A binder at this site on the DUF5678 domain-containing protein had to cover small hydrophobic patches set among glutamates, aspartates and arginines. Burying such patches also strips water from their charged neighbors, which then need hydrogen-bonding partners.

The target sequence was: MTVKEKIERLKREKTTHSTEELDRLGWARYEEIKQELEAKHHGEYVVIEVDSGDYFVGKTAEEAFQQAEKIHPDKAFCLIRVGYKAVHKLKRHDPRICD

The starting antibody Fv was: VH: DVQLQESGPSLVKPSQTLSLTCSVTGDSLRRLNLSWIRKFPGNRLEYMGFVHYSGNTYYNPSLKSRISITRDTSKNQYYLDLNSVTTEDTATYYCANLFGSYWGQGTLVTVSA VL: DIVLTQSPATLSVTPGNSVSLSCRASQSVSEFLHWYQQKSHESPRLLIKYASFLQSGIPSRFSGSGSGTDFTLSINSVETEDFGMYFCQQSRQLPRTFGGGTKLEIK

Co-folded model of the target and the binder:
């Protein structure tokens, strides 16, 4: 199996959740950790991996995403700005990052 | 896949410190949000605390003065220290990620003179 | 701390029959209630997260329902591999707390 074929297989595995499931699970996880995050990291970004429940905080969305992808290279994520109801999109067409 | 395994002594004397290690394998250098949970005789489970990947910790208030959870990211190991143990600390000790989708096998620690 | 009360403490069932296990919280935990199975000589295994979301790899005969204070784990057509302990856990408030467990055993 080539590296490219491995990447394509892993992309299929990373998209096992619908967008609605990713949003639901990501926001449920955020609600669990919300009090600590909002007290210490308001206005920063959190990236959540919904299968493990792991989360990664960064001053920018790119910093949070890079930490998450290093640990979970094959997973989809939910990106949330701490203290805000709506996520700010970093990339227009990444289906693995929730709104 | 991530695998967790607890290790340490099976017998500890009262007033001593119980020290356990959780070794993480499967994906080297991963920084888990890692929890310690114990199961007492009689099937009661207690969530002891966790260490966040950033190094921040949470400890159950029932244990706060006695518990320390630390890590060595270069070794992919996580540590539980419980000071001043009594026979009531006899339990099976588990490490797990925060959601509990990965659990170690558990290690029985008996506190006895 | 939020107290979770599981009932019954022991549930005897003939394989093939269906059962329901109850978990009641001392105050609302919204949907932040999770179910674990622990078989003899094994580590706990996550079955259901957030009241009703089936964990990957868990058989579809397991399902969860409820919100607030009253939660149910259902097992349709119990199999011999399902016998063991079942625990609920809440994550609404730190510390996370567990119920006292329900032992599912062969009748």
């Amino acid at each position: 199996m080539t590296v490219k074929e491995k990447i394509e297989r892993l992309k299929r595995e990373k998209t096992t959740h619908s967008t609605e499931e990713l949003d639901r699970l990501g926001w449920a996880r955020y609600e669990e950790i919300k009090q600590e995050l909002e007290a210490k990291h308001h206005g920063e970004y959190v990236v959540i991996e919904v299968d493990s429940g792991d989360y990664f905080v960064g001053k920018t969305a790119e910093e949070a995403f890079q930490q998450a992808e290093k640990i979970h290279p094959d997973k989809a994520f939910c990106l949330i700005r701490v203290g805000y109801k709506a996520v700010h999109k970093l990339k227009r067409h990444d289906p693995r990052i929730c709104d | 896949d991530v695998q967790l395994q607890e290790s340490g002594p099976s017998l500890v004397k009262p007033s001593q410190t119980l020290s356990l290690t959780c070794s993480v394998t499967g994906d080297s250098l991963r920084r888990l949000n890692l929890s310690w949970i114990r199961k007492f005789p009689g099937n009661r489970l207690e969530y002891m605390g966790f260490v966040h990947y950033s190094g921040n910790t949470y400890y159950n208030p029932s244990l706060k003065s006695r518990i320390s959870i630390t890590r060595d990211t270069s070794k992919n190991q996580y540590y539980l220290d419980l000071n001043s143990v009594t026979t009531e600390d006899t339990a099976t000790y588990y490490c797990a990620n925060l959601f509990g989708s990965y659990w170690g096998q558990g290690t029985l620690v008996t506190v006895s003179a | 701390d939020i107290v979770l009360t599981q009932s019954p403490a022991t549930l005897s069932v003939t394989p093939g029959n269906s059962v329901s296990l109850s978990c009641r919280a001392s105050q609302s935990v919204s949907e932040f209630l999770h179910w674990y199975q622990q078989k003899s000589h094994e580590s706990p295994r996550l079955l259901i997260k957030y009241a009703s979301f089936l964990q990957s790899g868990i058989p579809s005969r397991f399902s969860g329902s409820g919100s607030g204070t009253d939660f149910t784990l259902s097992i349709n057509s119990v199999e011999t591999e399902d016998f063991g302990m079942y625990f609920c856990q809440q994550s609404r408030q730190l510390p996370r707390t567990f119920g006292g467990g329900t032992k599912l055993e062969i009748k």

Binder residues are marked HC (heavy chain) or LC (light chain) and numbered sequentially along each chain; unmarked residues belong to the target. All structures, and all judgments of whether an edit strengthened, weakened or preserved binding, were computed rather than measured. Each step was made from, and compared with, the best design so far, called the reference.

The first step combined HC Arg30 to Ser with HC Arg31 to Asn. HC Arg30 had rested on Ile71, hydrogen-bonding to its backbone and to His72, while HC Arg31 had grazed Ile71. The pair ranked lower. No reliable pose emerged, and the cost could not be assigned to either edit.

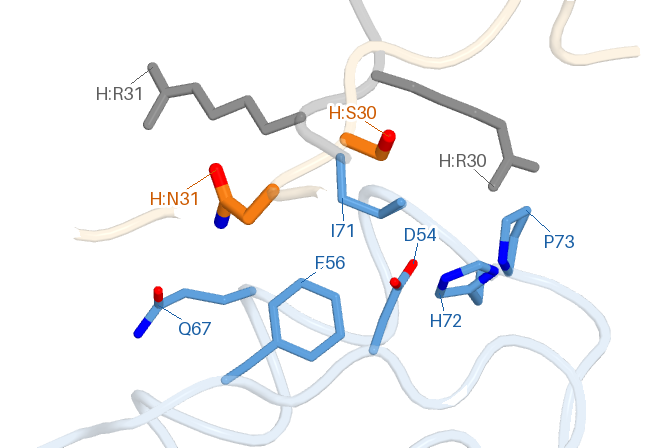
HC Arg30 to Ser and HC Arg31 to Asn near Ile71 and His72, with old side chains gray, new ones orange and target residues blue. Here and below, any dashes link polar atoms that lie close in one sampled model; only those that persist from model to model count as bonds in the text.

LC Phe53 to Met replaced a ring that lay against His17, Glu21 and Leu25. The calculation strongly disfavored it and could not place the binder with confidence. A flexible chain probably covered this patch less well than a flat ring.

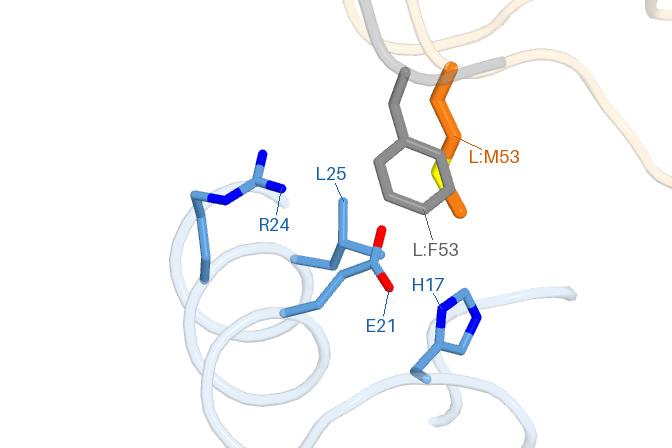
LC Phe53 to Met beside His17, Glu21 and Leu25.

LC Phe53 to Met was then joined by HC Arg30 to Gln, at the Ile71 contact, and LC Ser52 to Asp, where serine had hydrogen-bonded to Arg24. This design ranked lower. Its binding mode was uncertain, and offering Arg24 an acid apparently did not make up for the missing ring.

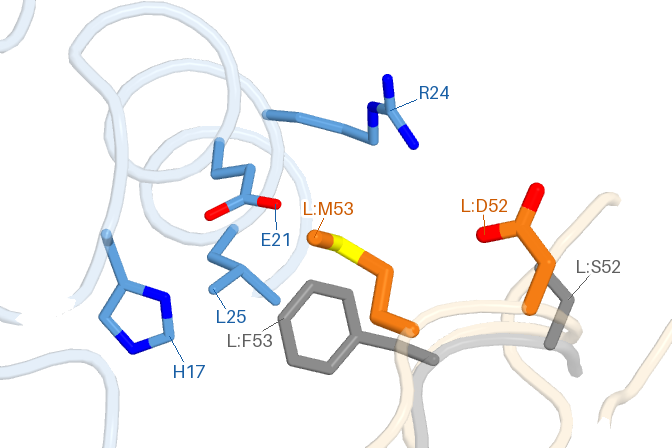
LC Phe53 to Met and LC Ser52 to Asp near Arg24 and Leu25.

The next step made HC Tyr53 to Pro, HC Leu98 to Ile and LC Arg92 to Pro. The tyrosine had lain on Phe56 and Gln67, bonding to Gln67 and the Val57 backbone; the leucine had brushed Arg29 and Tyr55; the arginine had paired with Glu31. The combination was disfavored, with no dependable structure. The prolines may have distorted their loops.

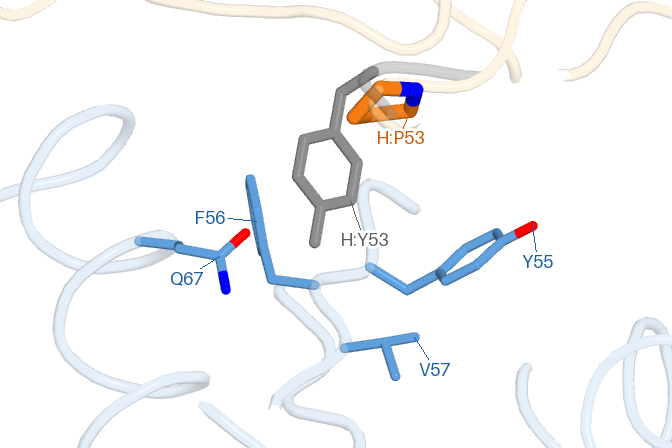
HC Tyr53 to Pro beside Phe56, Val57 and Gln67.

LC Phe53 to Arg put a positive charge where the ring had met His17, Glu21 and Leu25. It ranked far lower and gave no trustworthy pose. Any attraction to Glu21 seemed a poor substitute for aromatic packing.

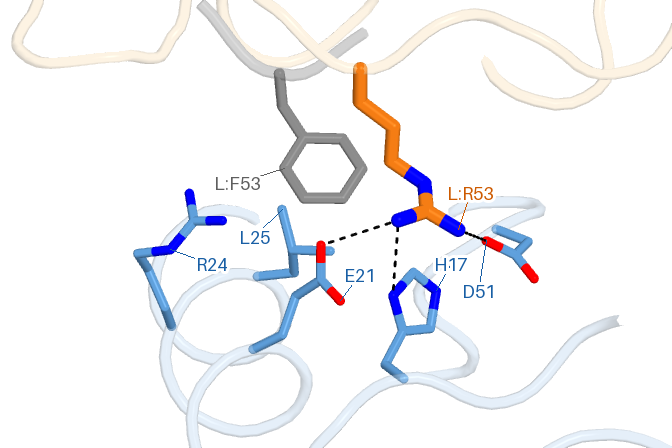
LC Phe53 to Arg near Glu21, Arg24 and Leu25.

HC Phe99 to Asp changed the CDR-H3 residue that sat against Arg29, Ser52 and Gly53. The design fell far below the reference, its placement unresolved. Even with Arg29 nearby, burying a carboxylate in place of a ring was probably costly.

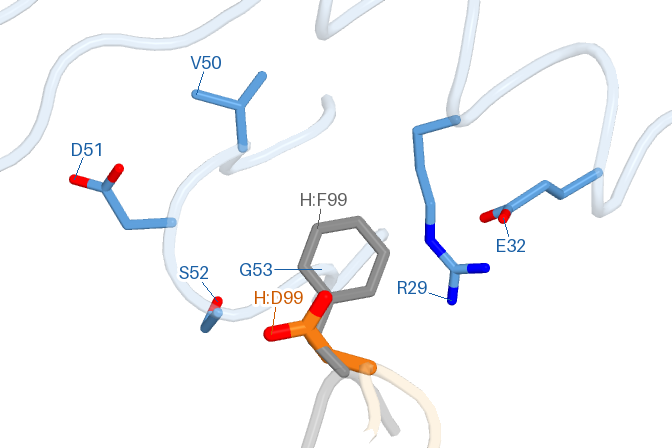
HC Phe99 to Asp among Arg29, Ser52 and Gly53.

HC Arg30 to Ser, made alone, revisited the arginine bonded to Ile71 and His72. The ranking was essentially unchanged. Serine made no lasting contact, so those bonds appeared dispensable, and the first step's loss likely involved the HC Arg31 edit. The reference kept its arginine.

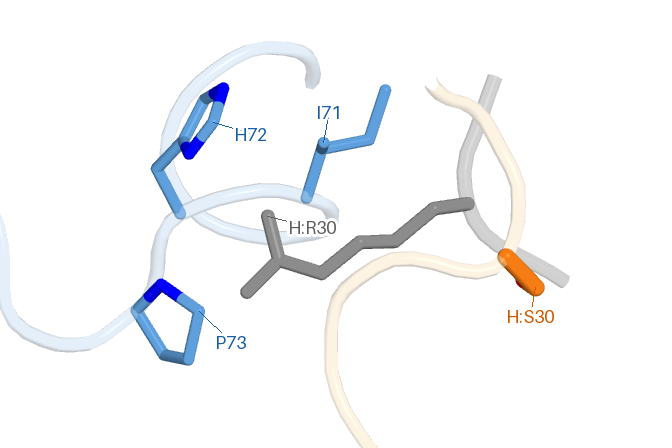
HC Arg30 to Ser beside Ile71 and His72.

HC Arg30 to Phe, at that same contact, came with LC Tyr50 to Trp. The tyrosine had fitted against Leu25, Ala28 and Glu32, hydrogen-bonding to the glutamate. The pair was strongly disfavored and yielded no convincing complex. Tryptophan's bulk and lack of a hydroxyl were plausible causes, though neither edit was isolated.

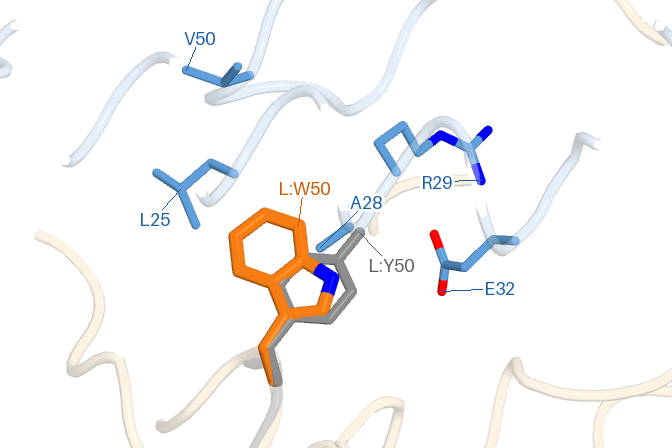
LC Tyr50 to Trp, laid onto the earlier pose, near Leu25, Ala28 and Glu32.

Another step joined HC Tyr53 to Val, HC Phe99 to Thr and HC Ser101 to Asn. It replaced the rings lying on Phe56 and Arg29, respectively, and a serine that skimmed Asp51 and Ser52. The result ranked far lower. No pose was reliable, but the small branched side chains presumably left surface uncovered.

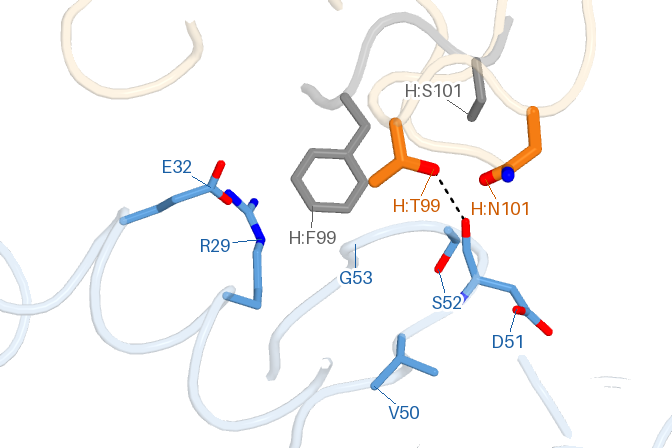
HC Phe99 to Thr and HC Ser101 to Asn near Arg29, Asp51 and Ser52.

HC Tyr53 to Ser removed only the ring that engaged Phe56, Val57 and Gln67. It ranked about level with the reference and was not carried forward. Serine just reached Tyr55, while HC Phe99 lost Arg29 and LC Arg92 lost its salt bridge to Glu31. The contacts did not explain this tolerance.

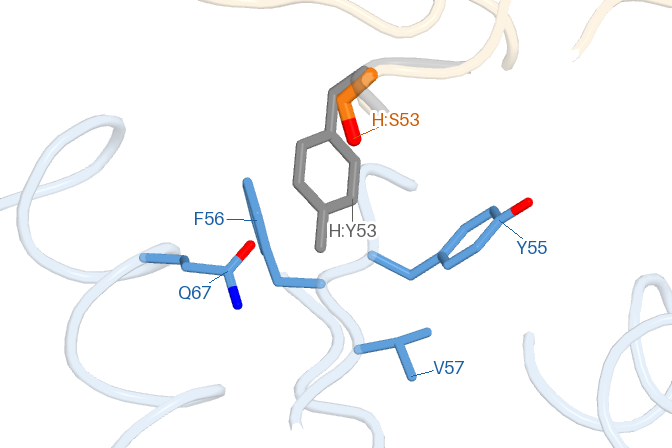
HC Tyr53 to Ser near Tyr55, Phe56 and Gln67.

HC Leu98 to Tyr enlarged a residue that had scarcely reached Arg29 and Tyr55. The calculation favored it, and it became the reference. Tyrosine packed against Arg29, Glu32 and Gly53 and hydrogen-bonded to Glu32. HC Phe99 traded its Arg29 contact for a backbone bond with Ser52, and LC Arg96 lost its salt bridge to Glu32. The gain likely came from filling space while still giving that acid a partner.

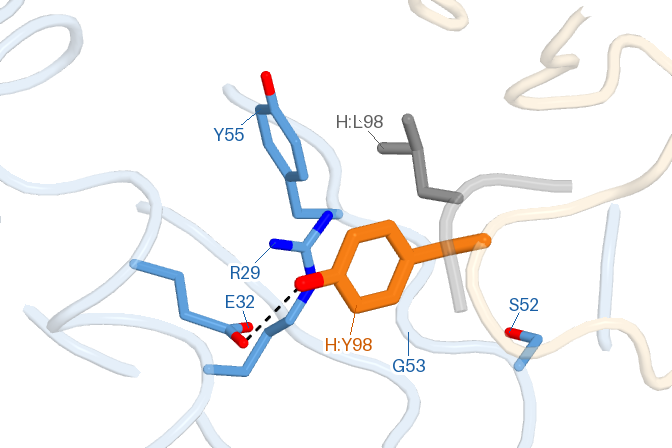
HC Leu98 to Tyr among Arg29, Glu32 and Gly53.

HC Leu32 to Thr and HC Phe99 to Met followed. The leucine had made no steady contact, whereas the phenylalanine lay on Ser52 and Gly53. Together they ranked lower. Threonine bonded to Asp54 and methionine still touched Ser52 and Gly53, but the backbone bond to Ser52 disappeared, as did one from LC Tyr50 to the Arg29 backbone. Methionine may have braced the loop less well than a ring.

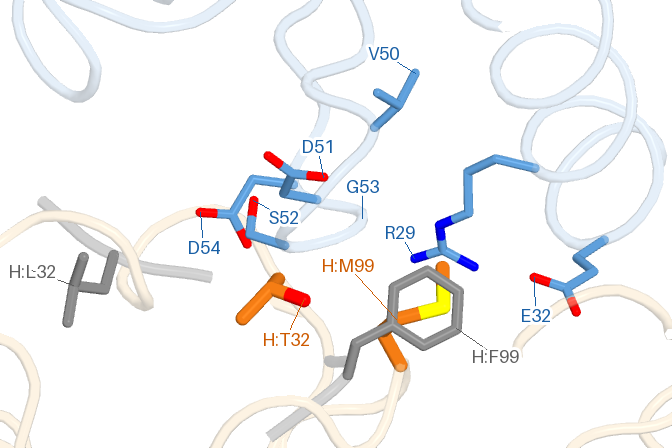
HC Phe99 to Met and HC Leu32 to Thr near Ser52, Gly53 and Asp54.

HC His52 to Leu, HC Phe99 to Ser and LC Phe53 to Lys were made together. The histidine had touched Tyr55 and bonded to its backbone, and the rings had covered the Gly53 and Leu25 patches. This step was heavily disfavored, leaving no credible pose. The result was consistent with earlier losses of either ring.

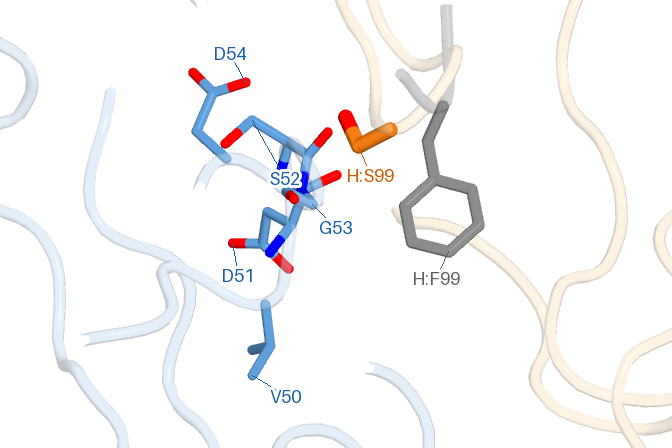
HC Phe99 to Ser, laid onto the earlier pose, beside Ser52 and Gly53.

HC Asn33 to Asp and HC His52 to Phe altered residues hydrogen-bonded to Asp54 and the Tyr55 backbone, respectively. The design ranked higher, and both edits were kept. Aspartate now bonded to Tyr55, phenylalanine lay against Glu36, and HC Ser54 gained contacts with Glu36 and Lys40. The heavy chain seemed to have settled toward the target's helix, though neither edit could take sole credit.

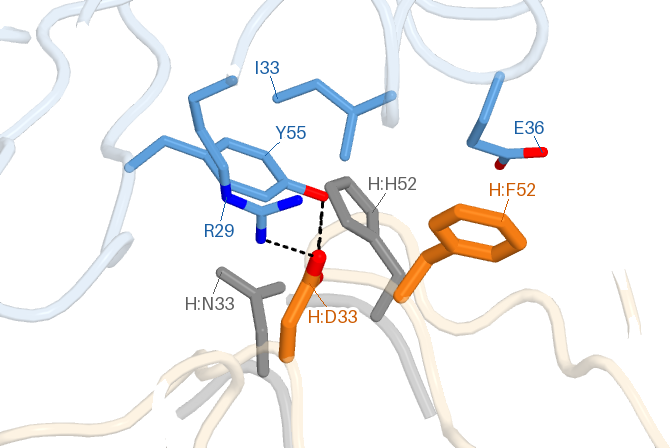
HC Asn33 to Asp and HC His52 to Phe near Glu36 and Tyr55, with the old binder laid onto the new pose.

HC Phe52 to Lys exchanged the ring on Glu36 for an opposite charge to that acid. The calculation disfavored it. Lysine kept the packing and formed a salt bridge, which perhaps did not repay the cost of desolvating and ordering a flexible side chain.

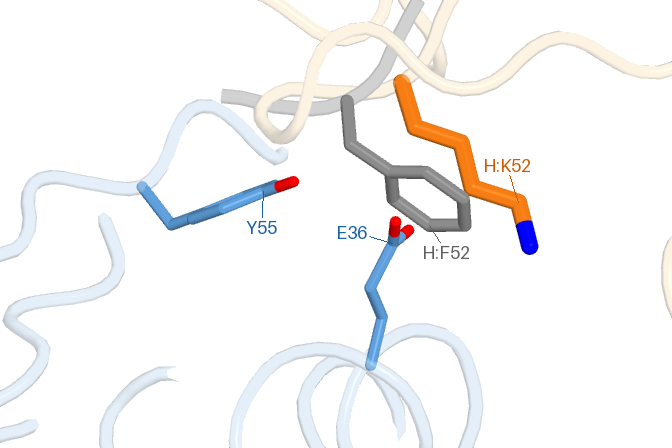
HC Phe52 to Lys beside Glu36 and Tyr55.

Next came HC Ser101 to Thr, LC Lys49 to Asn and LC Phe53 to Tyr. The serine had touched Ser52; the framework lysine had engaged Leu25, the Val50 backbone and Asp51; the ring had covered Glu21, Arg24 and Leu25. This set ranked higher and became the reference. Threonine added a bond to the Ser52 backbone, asparagine bonded to Arg29, and tyrosine bonded to Arg24 while still covering Glu21 and Leu25. HC Phe99 left Ser52 and gained Glu32 and Ile33. Adding polar partners without losing a ring probably helped, but the contributions were not separable.

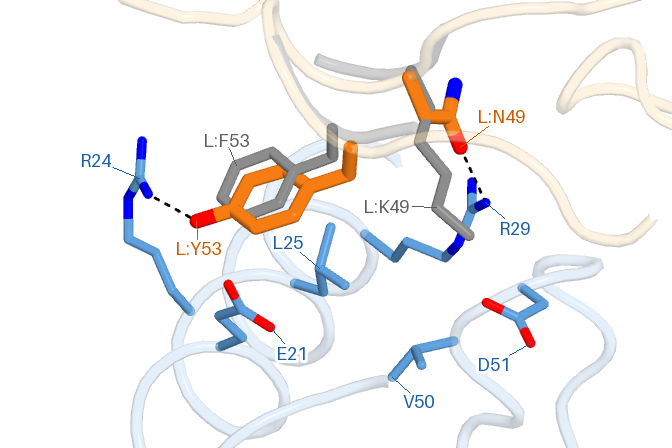
LC Phe53 to Tyr and LC Lys49 to Asn near Arg24, Leu25 and Arg29.

HC Asp33 to Asn was paired with HC Phe99 to Tyr. The aspartate had bonded to Tyr55, and the ring had nestled among Arg29, Glu32, Ile33, Gly53 and Tyr55. The ranking dropped sharply. Asparagine preserved the Tyr55 contacts; tyrosine bonded to the Arg29 backbone but lost Ile33 and Tyr55, and LC Tyr50 lost its bond to Arg29. The pocket may have had no room for a hydroxyl, although the lost charge could also have mattered.

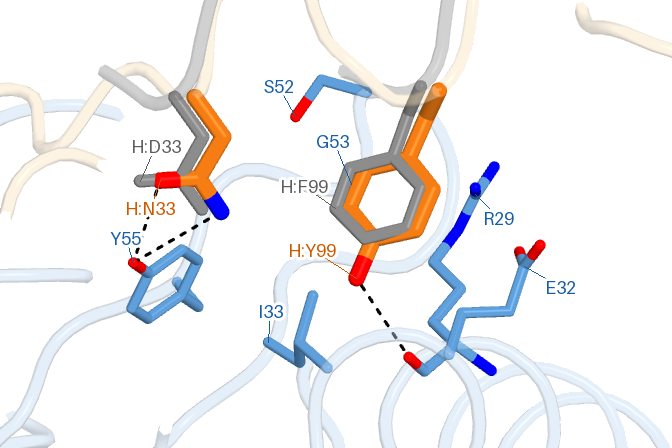
HC Phe99 to Tyr and HC Asp33 to Asn among Arg29, Ile33 and Tyr55.

HC Ser28 to Ile and LC His34 to Lys changed a serine without steady contact and a histidine at the fringe of Glu32. They were strongly disfavored. Isoleucine only brushed Asp54 and Ile71, and lysine made no salt bridge to Glu32. Despite some gains elsewhere, HC Tyr98 and HC Phe99 both lost Ile33, suggesting that the central packing had been disturbed.

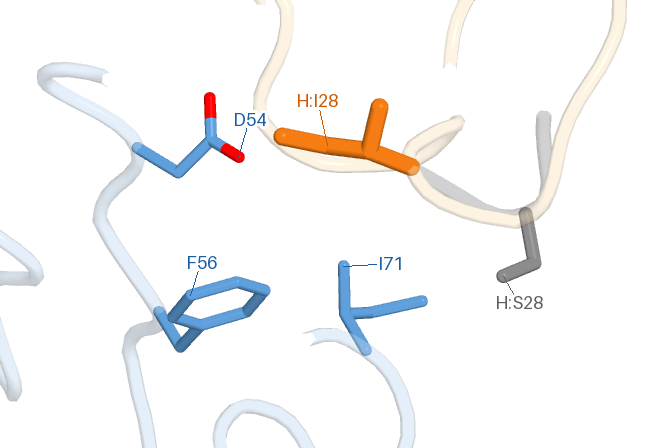
HC Ser28 to Ile near Asp54, Phe56 and Ile71.

The best design carried HC Asn33 to Asp, HC His52 to Phe, HC Leu98 to Tyr, HC Ser101 to Thr, LC Lys49 to Asn and LC Phe53 to Tyr. It ranked far higher than the start, with moderate confidence in its predicted interface.

Its sequence was: VH: DVQLQESGPSLVKPSQTLSLTCSVTGDSLRRLDLSWIRKFPGNRLEYMGFVFYSGNTYYNPSLKSRISITRDTSKNQYYLDLNSVTTEDTATYYCANYFGTYWGQGTLVTVSA VL: DIVLTQSPATLSVTPGNSVSLSCRASQSVSEFLHWYQQKSHESPRLLINYASYLQSGIPSRFSGSGSGTDFTLSINSVETEDFGMYFCQQSRQLPRTFGGGTKLEIK

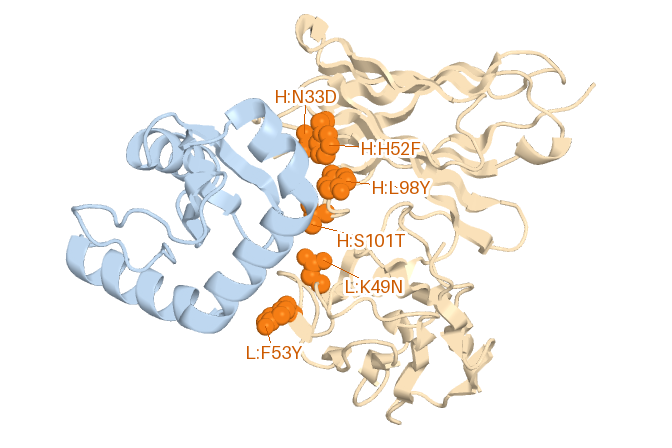
The whole final complex, with the target pale blue, the binder pale orange and side chains that differ from the start as orange spheres.

The predictions favored aromatic side chains along the target's helical face from Glu21 to Glu36. At the center they favored HC Tyr98, the only gain traced to a single edit, and HC Phe99, both against Glu32 and Ile33. LC Tyr50 and a phenylalanine or tyrosine at LC 53 covered Leu25, and at HC 52 phenylalanine outranked lysine against Glu36. Short polar side chains bordered these rings: HC Asp33 for Tyr55, HC Thr101 for Ser52 and LC Asn49 for Arg29, each favored only as part of a group. HC 30 and HC 53 each tolerated serine in the starting design. The calculation disfavored every design that replaced HC Phe99 or removed the ring at LC 53, and it argued against trading a ring for a charge merely because an opposite charge lay nearby.